Researcher: The target is the WYL domain-containing protein from Aggregatibacter actinomycetemcomitans, with this sequence: MVLNDIVCKVYSGFCGLNYTKLLCRLFFILERSTRPSQSDSISHGNQLDEVIIKVDAKVAHYFTRRALLPNQEIIRHIENGELLIACKNIHEMEIIPLVQYWIPYLMVISPREMQKKITHKLQQYLISNN
The starting binder is a nanobody, numbered straight along its chain: QVQLQESGGGSVQAGGSLRLSCVASGSISSITIMDWYRQAPGKQRELVAGIVGEYFKYYGDFVKGRFTISRDNAKNTVYLQMDSLKPEDTAVYYCAADKGYYREGLLAYWGHGTQVTVSS

The predicted pose of the binder on its target:
């Protein structure tokens, strides 16, 4: 696996472009199709069944106007103009850079492990930025 | 196969309180979201409250702080505490459980509903 391919999502951080989004999805399809030949399959950067994200009201109109997240489905319109969005069958690297771009307006609600990863990165950033 | 059983409905006067319960049984380990919905005669079903996992709670706009959702995972039960009830809260209240958005659409389990009647 080429480092540039993994970083594709970070580099293209804004996978809102049609062809960029297609390339990112093709990469994940190829990785799923690739038979594990050595090393016991990857165990980090896993495929996720579902990610649930809360979208702050201040930016909600961007997400209702078009799909900005991979496999985006708006599942709930909740009080104060906020949204819950589900993203299904996605790889972590498709979603984490996008959530980080939109901080503090996007918050991962589920899975808790992803929420903790992002929180930990923010804490480390604050400690380093003395 | 998930089964949901609501209880706690009934009749109260305006300003009163009720506590609804929803007990989940069956293959419940995959359930991430549990909700309460309501439907009044002649109206569309609308979101009342929901909970993601154990901690993230959300409400429909009309609730305005009057209702509180909570969850007791040891009993596989979700509660809806309804305070300051108004006649417009009269509806059948349904418990729903999402089976983590299935690939071809929302797959949800629904209870039979419990009637809440608020008289003026």
Everything here, structures and binding effects alike, comes from computation; no laboratory measurement is involved.

Researcher: The first mutant carries phenylalanine 56 to glutamate, in the binder's CDR2. What does this substitution do to the interaction with the target?

Modeller: It is predicted to loosen it severely, so the starting design remains the baseline. Phe56 lies against the target's Lys54, Leu84 and Ile109. With Glu56 the model cannot settle on a trustworthy placement, so its new contacts can't be read. A likely reason is that a charged side chain poorly replaces an aromatic ring beside Leu84 and Ile109.

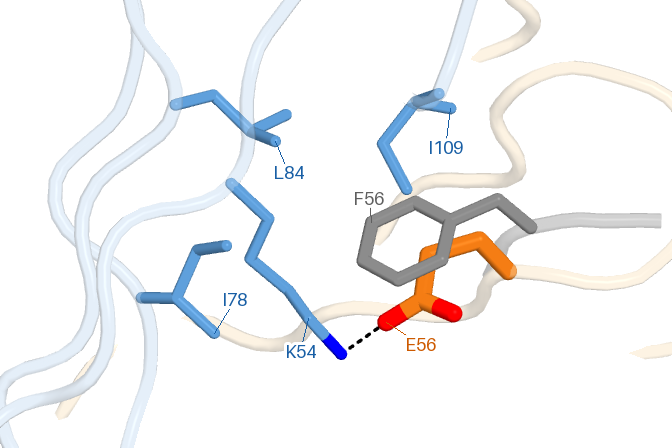
Phenylalanine 56 to glutamate, with the old side chain in gray, the new one in orange and the target's Lys54, Ile78, Leu84 and Ile109 in blue. Here and below, any dashes link polar atoms that lie close in one sampled model; the text follows the consensus of the predictions, so the two can differ.

Researcher: Next is tyrosine 59 to lysine, also in CDR2. How does this mutant fare against the target compared with the baseline?

Modeller: About equally, by prediction, and the baseline stays. Tyr59 pairs backbone to backbone with the target's Glu79 and rests against it; Lys59 does both as well. Elsewhere, the binder's Asp61 loses a hydrogen bond to the backbone of Asn80, while the backbones of Tyr102 and Glu104 gain bonds to Arg76 and Ile75. Lysine probably suits this spot because its positive charge sits near a glutamate.

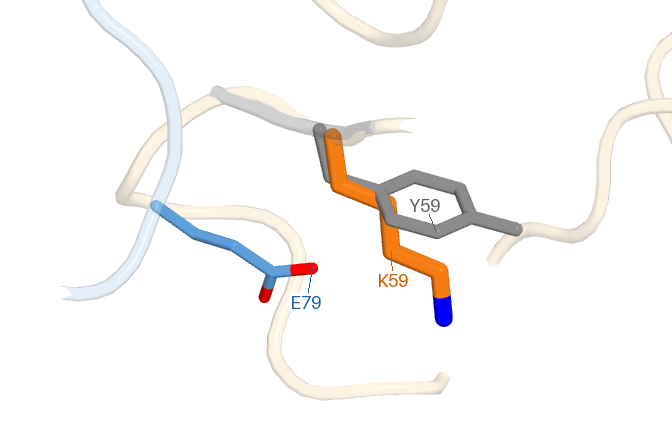
Tyrosine 59 to lysine, shown with the target's Glu79.

Researcher: Now two substitutions together: threonine 32 to lysine in CDR1 and arginine 103 to lysine in CDR3. Stronger binder, weaker binder, or no change?

Modeller: Stronger binder, by prediction, and this mutant becomes the baseline. Thr32 only grazes the target's Glu50, Ile52 and Ser110, whereas Lys32 forms a salt bridge with Glu50. Arg103 has no lasting contact, and Lys103 makes just a glancing one with Glu73. The new charge pair at 32 is the more visible change, but the two substitutions aren't tested apart, so neither can claim the gain.

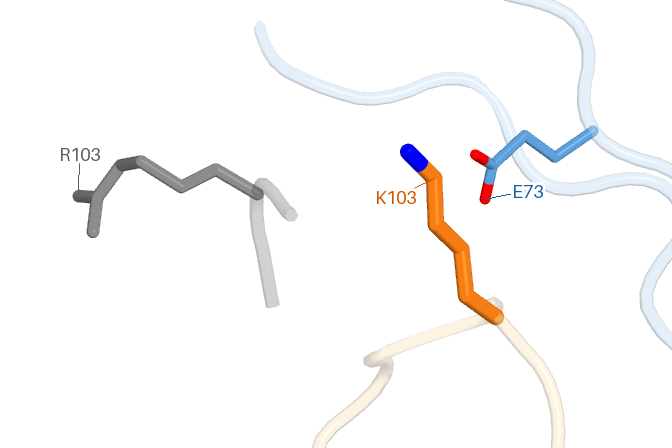
Arginine 103 to lysine, shown with the target's Glu73 and the old binder laid onto the new pose.

Researcher: On that baseline, tyrosine 58 to phenylalanine in CDR2 removes one hydroxyl. Does it leave binding unchanged?

Modeller: No, predicted binding goes down, and by a large margin; the baseline stays. Tyr58 hydrogen-bonds to the target's Arg76 and lies along Arg76, Ile78 and Leu84. Phe58 gets no reliable placement. Since phenylalanine keeps the ring, the likely loss is the polar hydroxyl that serves Arg76.

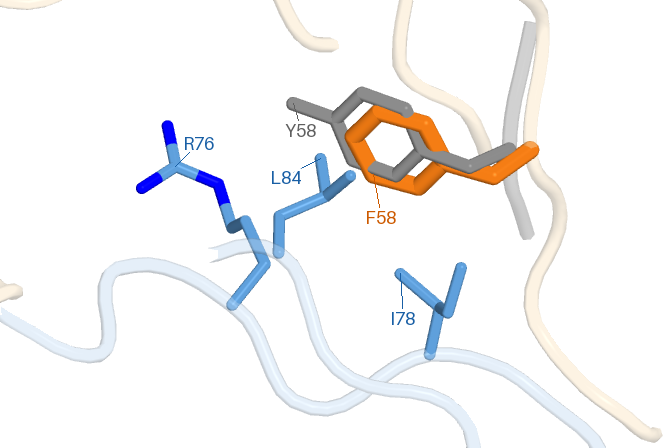
Tyrosine 58 to phenylalanine, shown with the target's Arg76, Ile78 and Leu84.

Researcher: Moving to CDR3, is tyrosine 102 to lysine predicted to strengthen or weaken binding?

Modeller: Neither; predicted binding stays about the same, and so does the baseline. Tyr102 rests on the target's Ile75. Lys102 gives that up, and its backbone bonds to Arg76 instead. The backbone of Tyr101 also gains a bond to Glu50, while Asp98 loses its salt bridge with Arg76 and Asp61 its contact with Glu79. Gains and losses seem to offset each other.

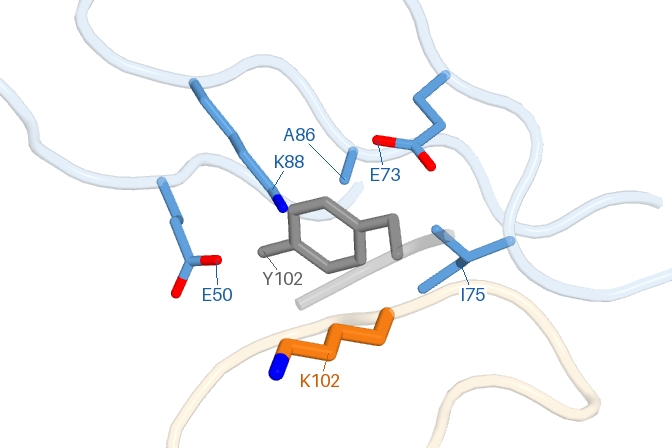
Tyrosine 102 to lysine, shown with the target's Glu50, Glu73, Ile75, Ala86 and Lys88.

Researcher: Then aspartate 98 to leucine, in CDR3. What does it do to the interaction?

Modeller: It loosens it greatly, according to the model, and the baseline stays. Asp98 forms a salt bridge with the target's Arg76; Leu98 turns to Ile75. Tyr37 picks up a hydrogen bond to Arg76, and Tyr101 new contacts with Glu73 and Ala86, without rescuing the mutant. Losing the bridge can't be the whole story, because the Lys102 mutant loses it too at little cost. That mutant still keeps a negative charge at 98, though, and leucine removes it.

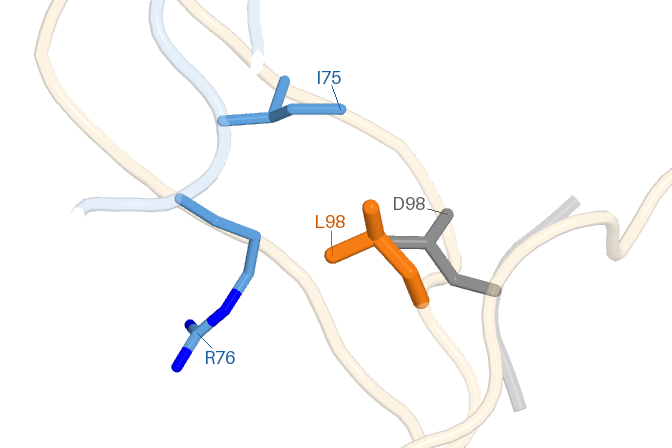
Aspartate 98 to leucine, shown with the target's Ile75 and Arg76.

Researcher: Back to position 102, this time tyrosine to methionine. How does it compare with the baseline?

Modeller: It is expected to fare about equally, so the baseline stands. Met102 leaves the target's Ile75 and lies against Lys88, and Asp61 again loses its contact with Glu79. With lysine and methionine both tolerated, this position appears not to depend on an aromatic ring.

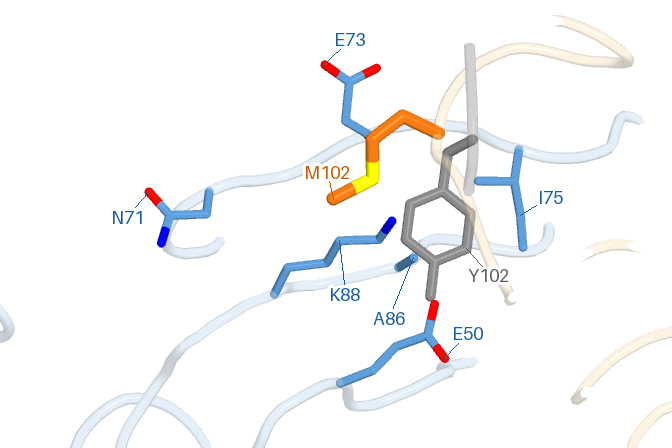
Tyrosine 102 to methionine, shown with the target's Glu50, Asn71, Glu73, Ile75, Ala86 and Lys88.

Researcher: Glutamate 104 to arginine, at the far side of CDR3, reverses a charge. Which bin: stronger, weaker, or no change?

Modeller: No change, by prediction, and the baseline is kept. Glu104 has no lasting contact with the target, while Arg104 settles against Ile75. The charge reversal is probably harmless because the original side chain has no partner to lose.

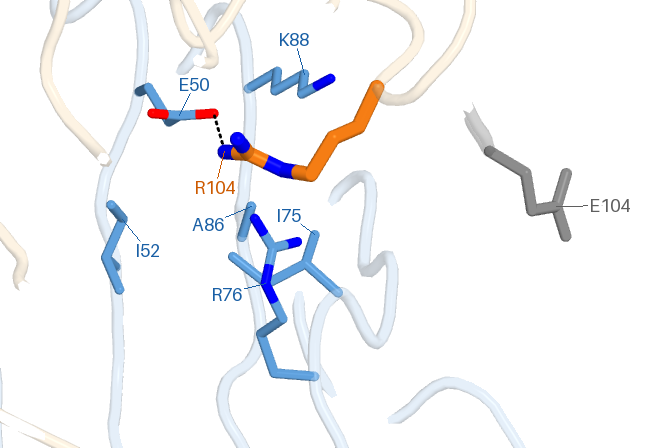
Glutamate 104 to arginine, shown with the target's Glu50, Ile52, Ile75, Arg76, Ala86 and Lys88 and the old binder laid onto the new pose.

Researcher: Another pair: tyrosine 55 to arginine in CDR2 and tyrosine 102 to isoleucine in CDR3. Does the double mutant leave binding unchanged?

Modeller: No, binding is predicted to go down, plainly though not drastically, and the baseline stays. Tyr55 rests against the target's Arg112; Arg55 puts a second positive charge close to it. Ile102 merely brushes Ile75 and Arg76, and Asp61 loses its contact with Glu79. Repulsion at 55 is a plausible cause, given that 102 accepts other changes, but the pair isn't separated.

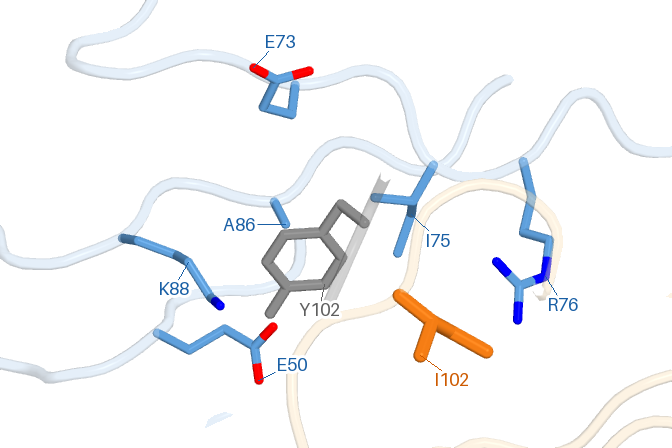
Tyrosine 102 to isoleucine, shown with the target's Glu50, Glu73, Ile75, Arg76, Ala86 and Lys88.

Researcher: Is valine 52 to glutamate, in CDR2, predicted to strengthen or weaken binding?

Modeller: Predicted to weaken it, by a large margin, so the baseline stays. Val52 sits against the target's Ile109, and Glu52 gets no dependable placement. A charged group is probably a poor neighbour for that greasy isoleucine.

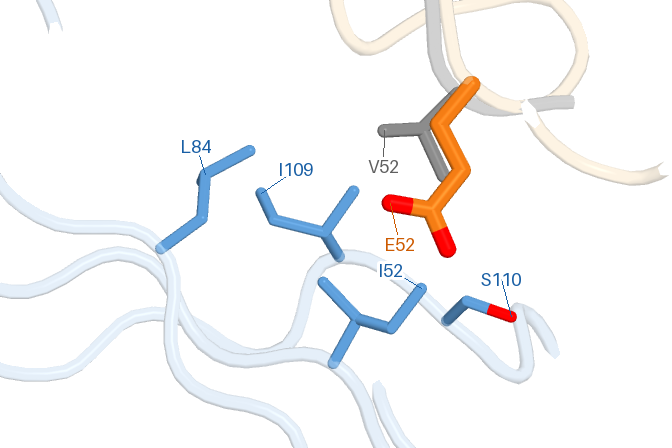
Valine 52 to glutamate, laid onto the earlier design's pose, with the target's Ile52, Leu84, Ile109 and Ser110.

Researcher: What does tyrosine 101 to tryptophan, in CDR3, do to the interaction?

Modeller: Nothing notable; the predicted interaction holds, and the baseline is kept. Tyr101 and Trp101 alike make only slight contact with the target's Lys88. The larger ring seems to find nothing further to hold.

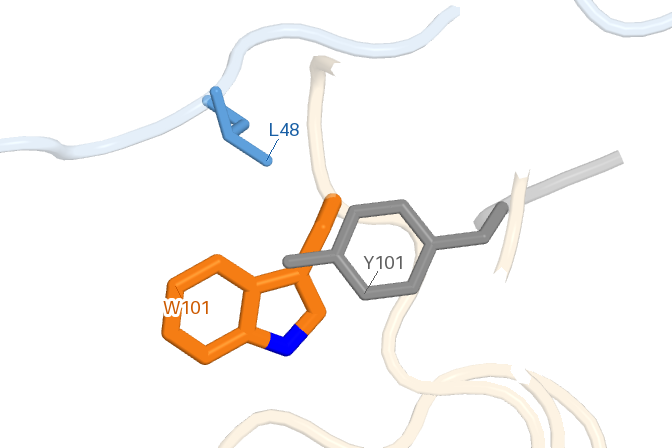
Tyrosine 101 to tryptophan, shown with the target's Leu48 and the old binder laid onto the new pose.

Researcher: Next come phenylalanine 56 to tryptophan in CDR2 and glycine 100 to isoleucine in CDR3, together. How does this mutant fare?

Modeller: Far worse than the baseline, by prediction, so nothing is carried forward. Phe56 holds its place against the target's Lys54, Leu84 and Ile109, and Gly100 lightly touches Glu50 and Lys88. Neither new residue is placed reliably. Both are bulkier than what they replace, so crowding is possible, but which one does the damage is unresolved.

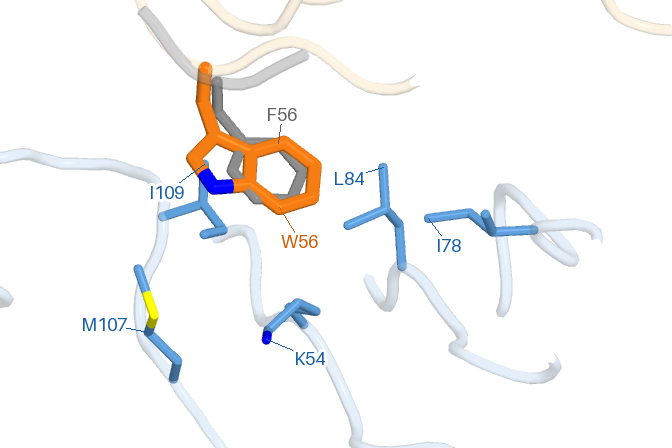
Phenylalanine 56 to tryptophan, shown with the target's Lys54, Ile78, Leu84, Met107 and Ile109.

Researcher: Glycine 53 to asparagine, in CDR2, adds a polar side chain. Stronger, weaker, or no change?

Modeller: Stronger binder, by prediction, and it becomes the new baseline. Gly53 has no steady contact with the target; Asn53 hydrogen-bonds to Ser110. Leu47 also comes to rest on Arg76, and Tyr55 on Ile109. The gain plausibly comes from giving a polar serine a polar partner.

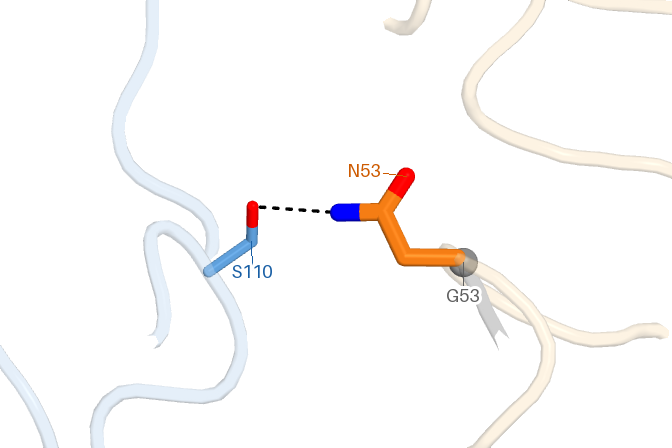
Glycine 53 to asparagine, shown with the target's Ser110.

Researcher: With Asn53 in place, does aspartate 35 to asparagine, in CDR1, leave binding unchanged?

Modeller: No, predicted binding drops sharply, and the baseline stays. Asp35 forms a salt bridge with the target's Arg76, which Asn35 just skims. The contacts of Leu47 with Arg76 and Tyr55 with Ile109 go too, as does the backbone bond from Tyr102 to Arg76. Asparagine is close in size to aspartate but uncharged, which points to the charge as what matters.

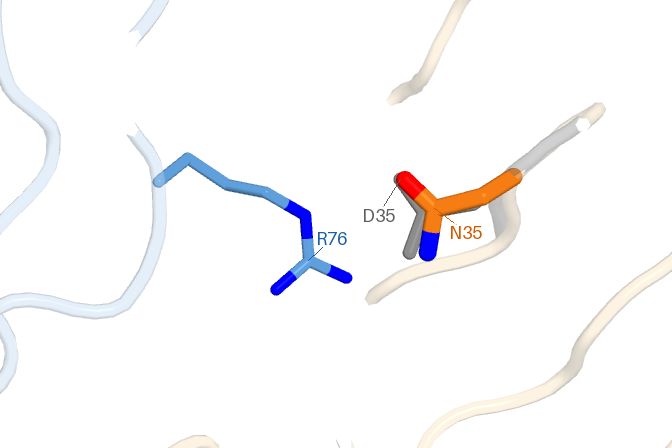
Aspartate 35 to asparagine, shown with the target's Arg76.

Researcher: Is tyrosine 101 to alanine, which trims a CDR3 side chain, predicted to strengthen or weaken binding?

Modeller: Predicted to strengthen it, and this mutant becomes the baseline. The backbone of Tyr101 bonds to the target's Lys88; that of Ala101 bonds to both Glu50 and Lys88, and its small side chain lies against Ile52. Lys32 also reaches Ile52, while Leu47 lets go of Arg76. Perhaps a small residue lets the loop sit closer.

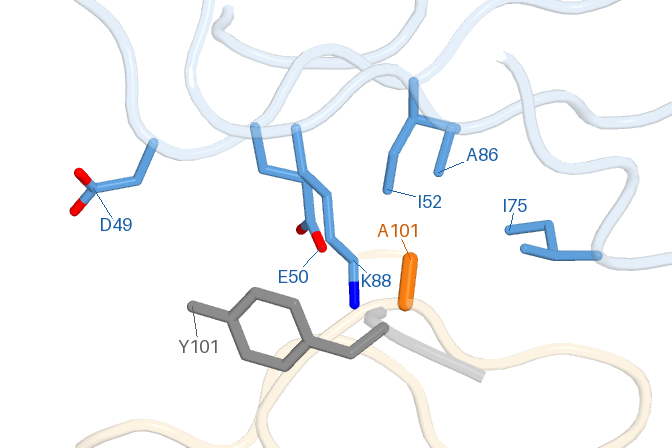
Tyrosine 101 to alanine, shown with the target's Asp49, Glu50, Ile52, Ile75, Ala86 and Lys88.

Researcher: On that baseline, phenylalanine 56 to glutamine in CDR2 is combined with tyrosine 102 to arginine in CDR3. What does the pair do to the interaction?

Modeller: It loosens it drastically, by prediction, and the baseline stays. Gln56 keeps the target's Ile109 but loses Lys54 and Leu84. Arg102 retains its backbone bond to Arg76, Ala101 gains contact with Glu50, and Asp98 loses its salt bridge with Arg76. Polar glutamine probably fills the greasy site poorly, though the arginine may contribute.

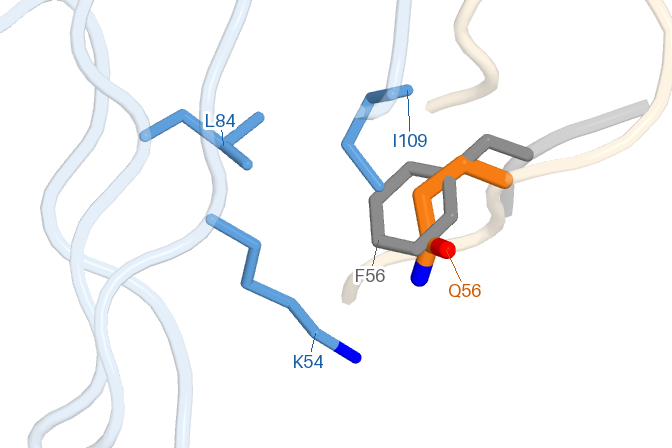
Phenylalanine 56 to glutamine, shown with the target's Lys54, Leu84 and Ile109.

Researcher: Which design is best overall, then?

Modeller: The one with Lys32, Asn53, Ala101 and Lys103, predicted to bind far better than the start: QVQLQESGGGSVQAGGSLRLSCVASGSISSIKIMDWYRQAPGKQRELVAGIVNEYFKYYGDFVKGRFTISRDNAKNTVYLQMDSLKPEDTAVYYCAADKGAYKEGLLAYWGHGTQVTVSS

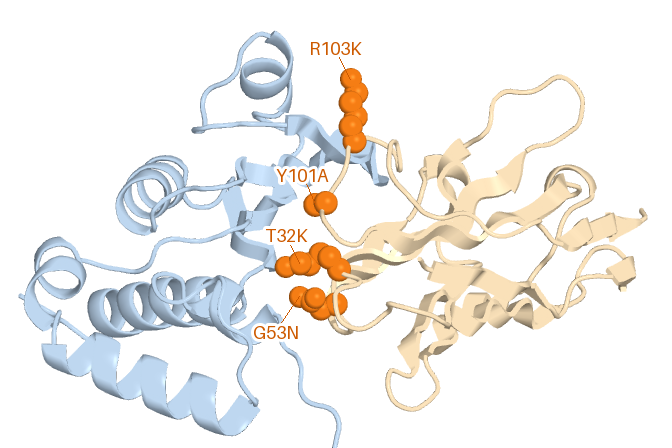
The whole final complex, with the target in pale blue, the binder in pale orange and the side chains that differ from the start as orange spheres.

Researcher: What does this target want from a binder?

Modeller: The predictions favor negative charge facing the target's Arg76. Aspartate at 35 and 98 supplies it, and neither asparagine at 35 nor leucine at 98 is an adequate substitute. Tyr58 should keep its hydroxyl for the same arginine.

Around Ile109 and Leu84, they favor greasy side chains: valine at 52 and phenylalanine at 56. Glutamate fails at both. Tryptophan and glutamine at 56 also fare badly, but only alongside other substitutions. Near Arg112, a tyrosine at 55 looks safer than another positive charge, again with the doubt of a paired test.

At the edges, Lys32 pairs with Glu50, though its benefit isn't separated from that of Lys103. Asn53 helps when introduced, yet its bond to Ser110 is not among the contacts listed for the final complex, so that explanation stays tentative. At 101 the backbone does much of the work, and small alanine is favored over tyrosine, while tryptophan adds nothing. Positions 59, 102 and 104 tolerate some change, which makes them reasonable places to vary, while 35, 52, 56, 58 and 98 are best left alone.